An arginine on a helix of the target sat at the heart of this site, flanked by two binder tryptophans and paired with a binder aspartate. The target was the carrier domain of the highly reducing polyketide synthase NEC1 from Pyricularia oryzae, and the binder was a 125-residue nanobody.

Target sequence: EAQAVVLDALLAKLSRVLSVELSDLDPACPLSRYGVDSLVAVSLRAWIGKELGAELSVFEMTDKPSIRALAAAVAGRS

Starting nanobody: EVQLVESGGGLVQPGGSLRLSCAASGFTFSSLWMWWVRQAPGKGLEWVSEISKSDGSTKYPQSVRGRFTISRDNAKNTLYLQMNSLRPEDTAVYYCAKDHEPDDEDPFANVGRVRGQGTLVTVSS

Computed backbone of the complex, before any changes:
């Protein structure tokens, strides 16, 4: 489904950007668990818009309780 | 050349007000989302406010809602932050930040290029 594809893309990108092994990223955890600061979040927002076709407020993006919830929001907006 | 220059910081007593400005140049100011972020001594970067492009809806974290107002003047390429009812915990370096442009090939390579140098706000008796 679209959400699963988005989730896989997000996890892969976060793994590369944050230098965290993909197996160490828990989709049930929020971005804040992994140290995404305010400026990295602006860049993530830009990447999501460019590559996944969804334009989110940074507050919407960072308020999600999990990466999985973020993927759902992105899928619903693309 | 892209530049963001923050100003208006200073020393103010609790309960006071300040208005910060961010002079923007080198990009199409009206077409980008803009933010204020702040960094208190020894702390990480914290969102302060968000304004969407041009006619801009605004958003604020609970810690500043009702006290701070973000606005923009697209004719002057200037972003503003009106800060009222200031508290000691608002002491921080305040930065304006711009969105990545649509043609930015790698936003993560340009994270450090989206903010200015900052302006210090000290709220103390």
């Amino acid at each position: 489904e679209a959400q699963a594809v988005v989730l896989d893309a997000l996890l892969a990108k976060l793994s590369r950007v944050l230098s965290v092994e993909l197996s160490d990223l828990d989709p049930a955890c929020p971005l804040s668990r992994y140290g995404v600061d305010s400026l990295v979040a602006v860049s993530l927002r830009a990447w999501i818009g460019k590559e996944l076709g969804a334009e989110l407020s940074v507050f919407e993006m960072t308020d999600k309780p999990s990466i999985r919830a973020l993927a759902a929001a992105v899928a619903g907006r693309s | 050349e892209v530049q963001l220059v923050e100003s208006g910081g200073g020393l103010v007593q609790p309960g006071g007000s300040l208005r910060l400005s961010c002079a923007a140049s080198g990009f199409t100011f009206s077409s980008l989302w803009m933010w204020w972020v702040r960094q208190a001594p020894g702390k990480g970067l914290e969102w302060v406010s968000e304004i969407s492009k041009s006619d801009g809806s605004t958003k604020y974290p609970q810690s500043v809602r009702g006290r701070f107002t973000i606005s923009r003047d697209n004719a002057k390429n200037t972003l503003y932050l009106q800060m009222n009812s200031l508290r000691p915990e608002d002491t921080a370096v305040y930065y304006c930040a711009k969105d990545h442009e649509p043609d930015d090939e790698d936003p993560f390579a340009n994270v450090g290029r989206v903010r200015g140098q900052g302006t210090l706000v000290t709220v103390s008796s």

Residues are numbered sequentially along each chain, not by an antibody scheme. All structures and outcomes here were predicted by computation, and none was checked at the bench. Each design made one swap in the current lead, initially the starting nanobody, and was compared with it.

## Design 1: D104T

The model suggested that D104T, in CDR3, left affinity about where it was. The aspartate had only grazed target K50, whereas threonine made a backbone hydrogen bond to it. Binder H100 also lost its packing against target S43. The negative charge at 104 appeared dispensable, and the swap was not kept.

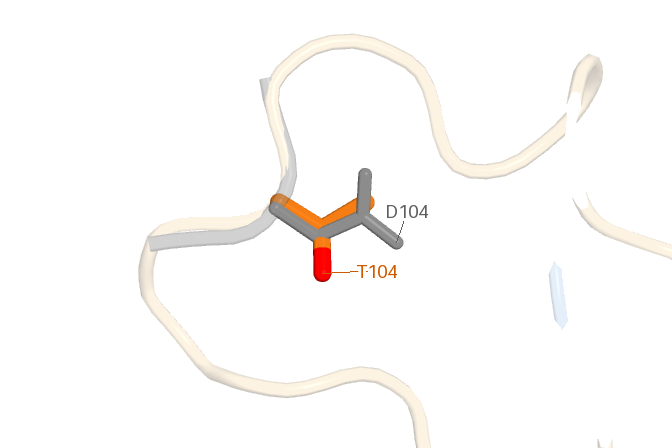
D104T, with the old side chain in gray and the new in orange; target residues, blue in other close-ups, were too distant to draw. These views use one predicted model apiece and draw its polar contacts as dashes; some don't hold up in repeat predictions, and the text doesn't count them.

## Design 2: W35D

There was reason to expect that W35D, in CDR1, made binding much weaker. Tryptophan had lain against target V42, R45 and V58, while aspartate offered only a salt bridge to R45. Binder E50 also gained a bridge to that arginine, but binder W47 lost touch with target S38 and V42. Charge pairing apparently could not replace a broad hydrophobic surface.

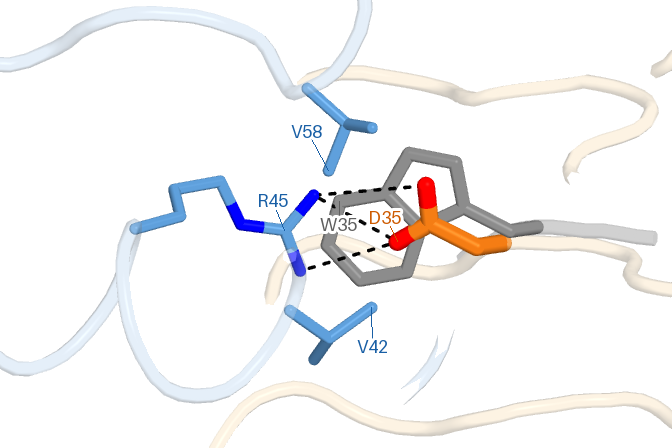
W35D with target V42, R45 and V58.

## Design 3: D104S

Once D104S was made, the predicted interaction stayed much as in the current lead. Like threonine, serine formed a backbone hydrogen bond to target K50, and binder V111 now reached target V40. Neither addition seemed to matter much, so the starting nanobody remained the current lead.

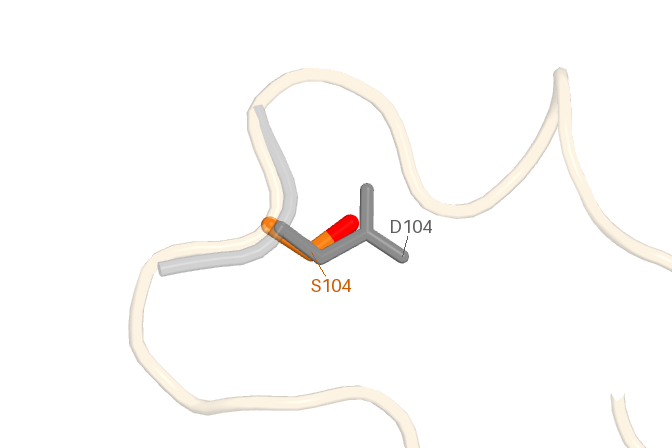
D104S, with no target residue near enough to draw.

## Design 4: P107N

With P107N engineered into CDR3, the nanobody was predicted to be a far looser partner. Proline had rested against target S43 and A46 and made a backbone hydrogen bond to S43, whereas asparagine only brushed that serine. The rigid ring may have both fitted these small helix residues and held the loop in position.

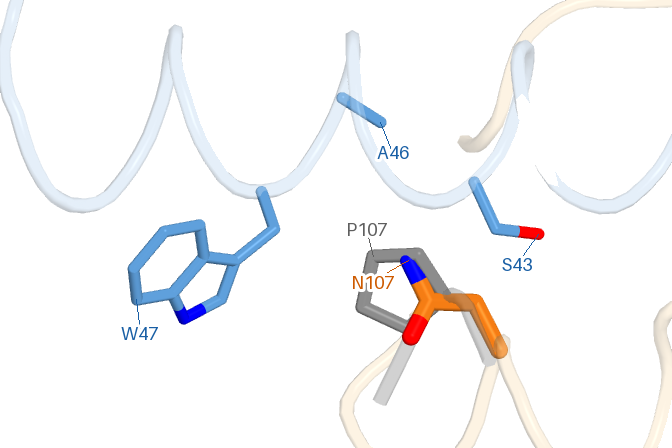
P107N with target S43, A46 and W47.

## Design 5: D99E

In the D99E variant, modelled recognition of the target was better. This CDR3 position kept its salt bridge to target R45, although glutamate came close to the like charge of target E55. Elsewhere, binder W47 traded contact with target S38 and V42 for a hydrogen bond to T62, binder E50 bonded to the backbone of target F59, and binder W33 lost its hydrogen bond to target E55. The longer side chain may have reached the arginine more comfortably, but these mixed changes did not settle the cause. D99E was carried forward in the current lead.

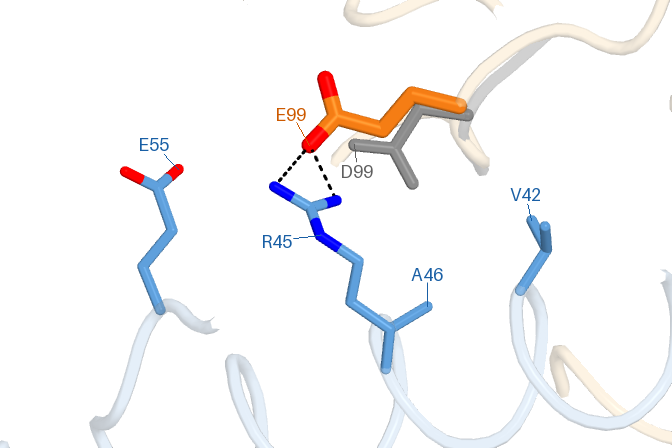
D99E with target V42, R45, A46 and E55.

## Design 6: A97F

A97F, at the base of CDR3, was likely an improvement. Alanine had scarcely reached target L39, while phenylalanine nestled against S38, L39 and V42. Binder W47 regained its contacts with target S38 and V42, and the hydrogen bonds gained with D99E disappeared. The ring probably filled spare room beside a largely hydrophobic stretch of helix. The current lead now carried both A97F and D99E.

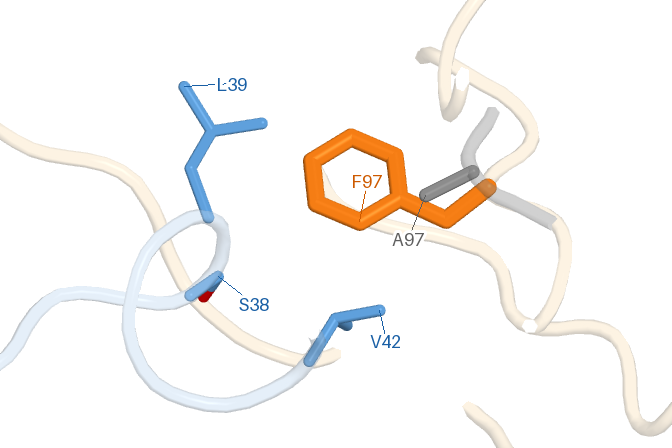
A97F with target S38, L39 and V42.

## Design 7: H100Y

The model suggested that H100Y, in CDR3, left affinity lower than before. Histidine had touched target V42 and A46 and hydrogen-bonded to S43. Tyrosine kept all of this and also pressed against S43, so the contacts did not explain the decline.

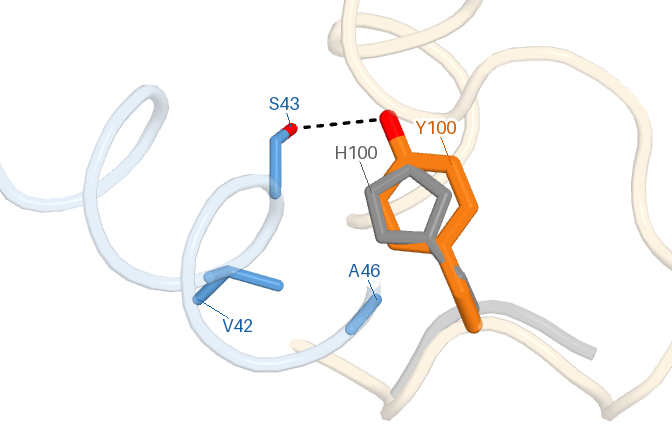
H100Y with target V42, S43 and A46.

## Design 8: F108D

F108D, in CDR3, was expected to make binding weaker. Phenylalanine had covered a patch formed by target K13, V17, S43, L44 and W47. Aspartate made no lasting contact, and neighbouring binder P107 lost its hold on target S43. A small charged group was presumably a poor match for this mostly nonpolar surface.

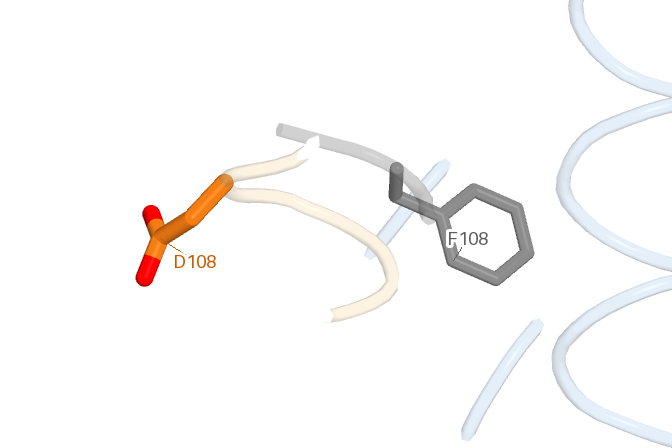
F108D, with the old binder laid onto the new pose and no target residue near enough to draw.

## Design 9: W35Y

Once W35Y was made, the predicted interaction was severely undermined. The nanobody could not be placed reliably on the target, so it was unclear what became of tryptophan's contacts with target V42, R45 and V58. Together with W35D, this suggested that the position needed the size and shape of tryptophan, since a smaller aromatic ring did not suffice.

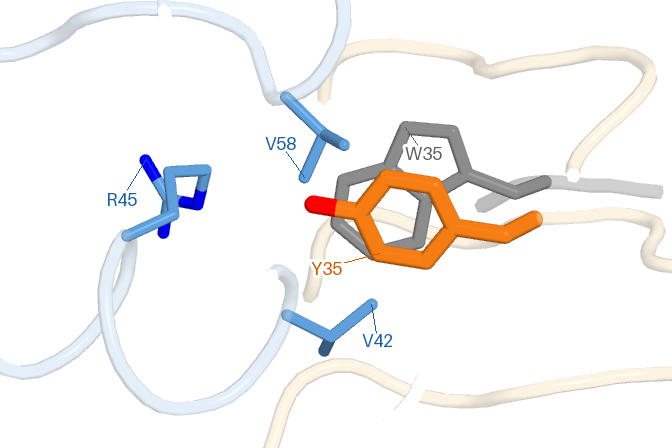
W35Y with target V42, R45 and V58.

## Design 10: V111I

With V111I built into CDR3, the nanobody was predicted to be an essentially unchanged partner. Valine had contacted target L39, and isoleucine extended that reach to V40 and S43. There seemed to be room for the extra carbon but little reward for it, and the current lead kept valine.

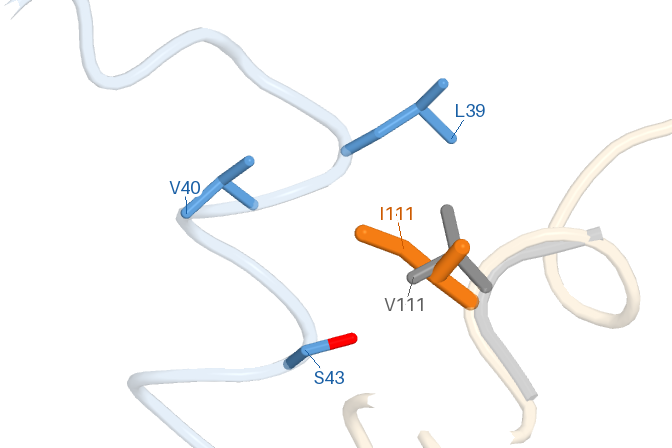
V111I with target L39, V40 and S43.

## Design 11: E50H

In the E50H variant, computed recognition of the target was far poorer. This CDR2 glutamate had sat against target S57 and F59, hydrogen-bonding to S57 and the backbone of V58. With histidine, no dependable binding arrangement emerged. The ring may have been unable to reproduce the hydrogen-bond geometry of a carboxylate.

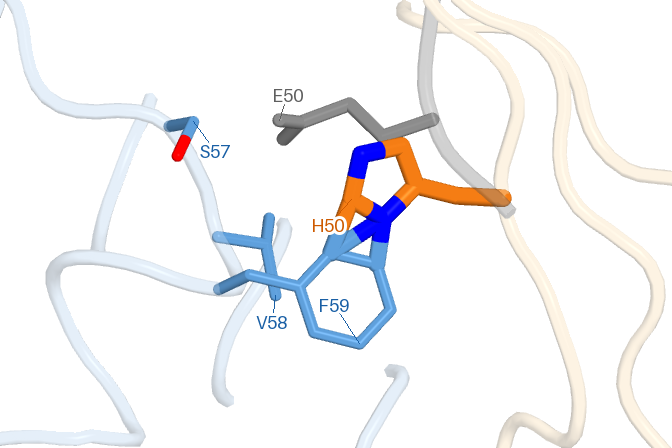
E50H with target S57, V58 and F59.

## Design 12: E50L

E50L was likely a major setback. Leucine is similar to glutamate in bulk, but its side chain cannot form the hydrogen bonds that glutamate made to target S57 and V58. Their loss was a plausible cause, although the modelled complex was too uncertain to show what leucine touched.

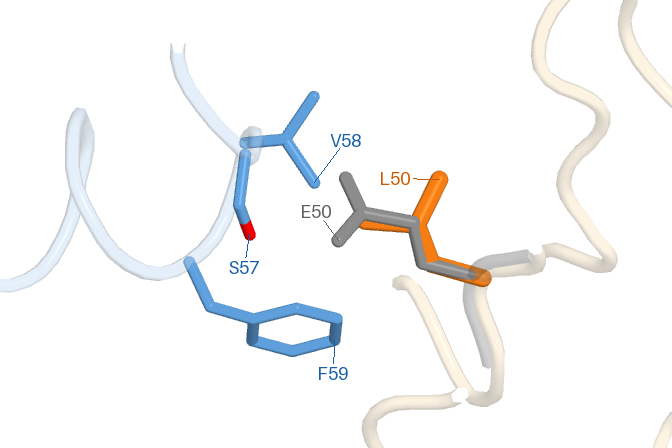
E50L laid onto the earlier design's pose, with target S57, V58 and F59.

## Design 13: E50P

The model suggested that E50P left affinity far lower than before. Again it gave no trustworthy placement. Proline may have distorted the binder's strand, but the simplest reading of all the swaps here was that target S57 and the V58 backbone favored a carboxylate partner.

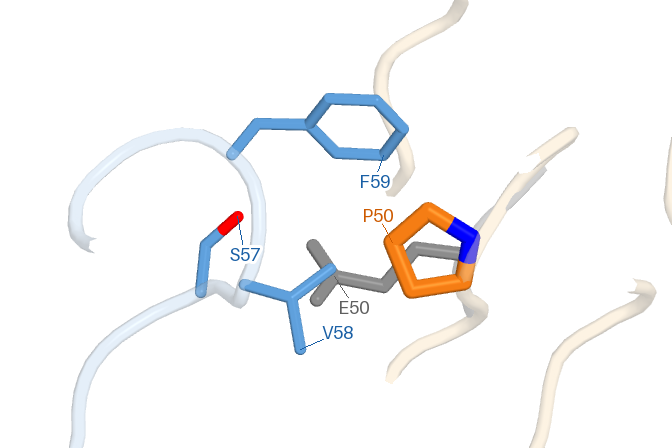
E50P laid onto the earlier design's pose, with target S57, V58 and F59.

## Design 14: W33T

There was reason to expect that W33T, in CDR1, made binding weaker. In the current lead, tryptophan lay across target R45, E55 and S57 and once more hydrogen-bonded to E55. Threonine only skimmed R45 and was probably too short to span this surface. A new contact between binder L45 and target D37 did not make up the difference.

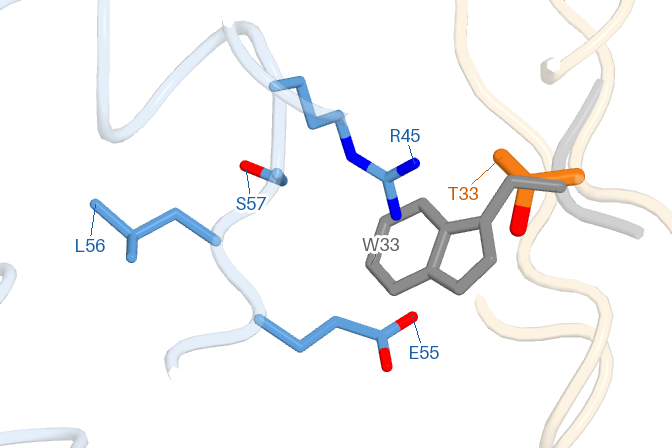
W33T with target R45, E55, L56 and S57.

## Design 15: F97W

Once F97W was made, the modelled interaction was weakened. Tryptophan met target S38, L39 and V42 just as phenylalanine had, but its surroundings changed. Binder V37 and L45 no longer nestled against target S38, although L45 gained a backbone hydrogen bond to it, and binder H100 lost its hydrogen bond to target S43. The larger ring may have overfilled a space that alanine had left partly empty.

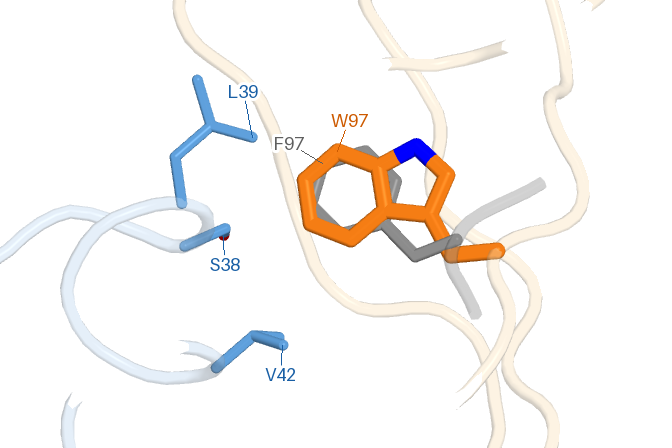
F97W with target S38, L39 and V42.

## Design 16: F108N

With F108N engineered in, the nanobody was expected to be a much looser partner. Asparagine found no stable hold on the patch around target V17, L44 and W47 that phenylalanine had covered. Binder F97 also lost target V42, and binder H100 lost its hydrogen bond to target S43 and its contact with A46. A new salt bridge from binder E101 to target K50 did not compensate. Since a neutral replacement suffered as well as a charged one, the missing ring was the likely common cause.

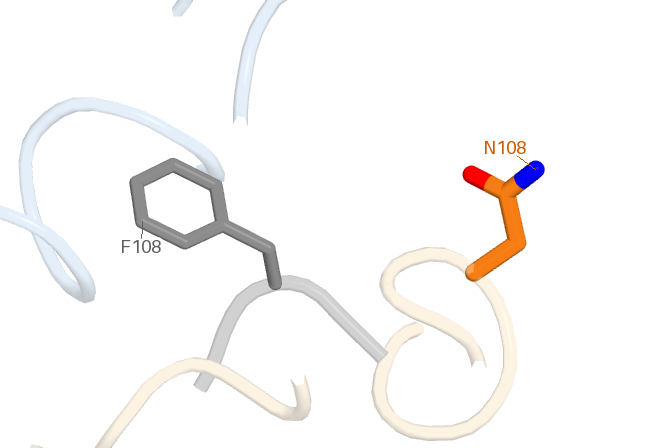
F108N, with the old binder laid onto the new pose and no target residue near enough to draw.

## Design 17: W33M

In the W33M variant, predicted recognition of the target was far poorer. Methionine made only glancing contact with target R45 and S57 and lacked tryptophan's hydrogen bond to E55. Binder E50 also came away from target S57, which may explain why this swap cost more than W33T. Neither replacement seemed able to stand in for a flat ring bearing a hydrogen-bond donor.

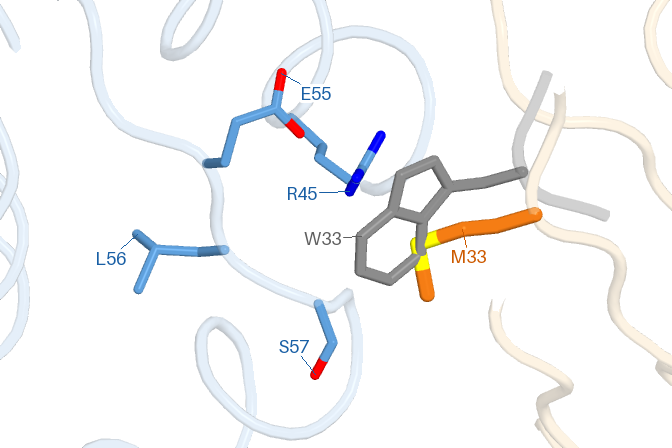
W33M with target R45, E55, L56 and S57.

## The resulting nanobody

The best design overall was design 6, carrying A97F and D99E. It was predicted to be far better than the starting nanobody, and its interface was modelled with confidence.

Final sequence: EVQLVESGGGLVQPGGSLRLSCAASGFTFSSLWMWWVRQAPGKGLEWVSEISKSDGSTKYPQSVRGRFTISRDNAKNTLYLQMNSLRPEDTAVYYCFKEHEPDDEDPFANVGRVRGQGTLVTVSS

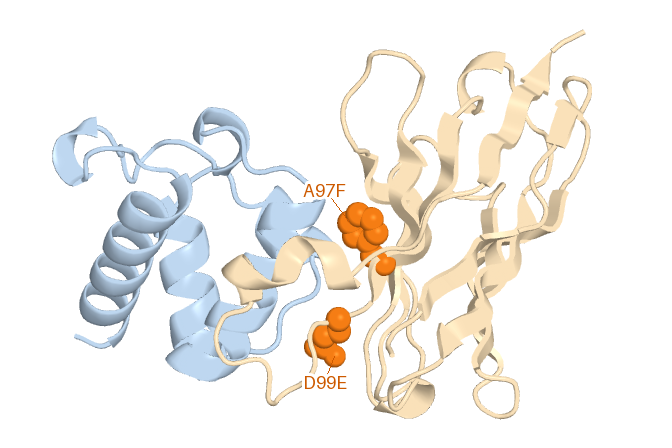
The whole final complex, with the target in pale blue, the binder in pale orange, and the A97F and D99E side chains as orange spheres.

## What this target wanted from a binder

The predictions favored aromatic side chains sized to each patch of the target. Binder W33 suited target R45, E55 and S57, binder W35 covered target V42, R45 and V58, and binder F108 occupied the patch around target V17, L44 and W47. At binder position 97, facing target S38, L39 and V42, phenylalanine was preferred to both alanine and tryptophan. Binder framework residues V37, L45, W47 and P61 also lined the interface, but were never varied.

Among polar contacts, the predictions favored glutamate at binder position 50 for hydrogen bonds to target S57 and the V58 backbone, and glutamate over aspartate at 99, opposite target R45. Beside target S43 and A46, binder H100 and P107 each fared better than the one alternative tried. Binder position 104 tolerated small neutral polar residues and 111 tolerated isoleucine, without clear gain.

The models argued against shrinking the interface aromatics, removing the carboxylate at binder position 50, or enlarging the rings of binder F97 and H100. Extra contacts alone did not ensure better predicted binding, and new salt bridges did not repay the loss of a well-fitted aromatic ring.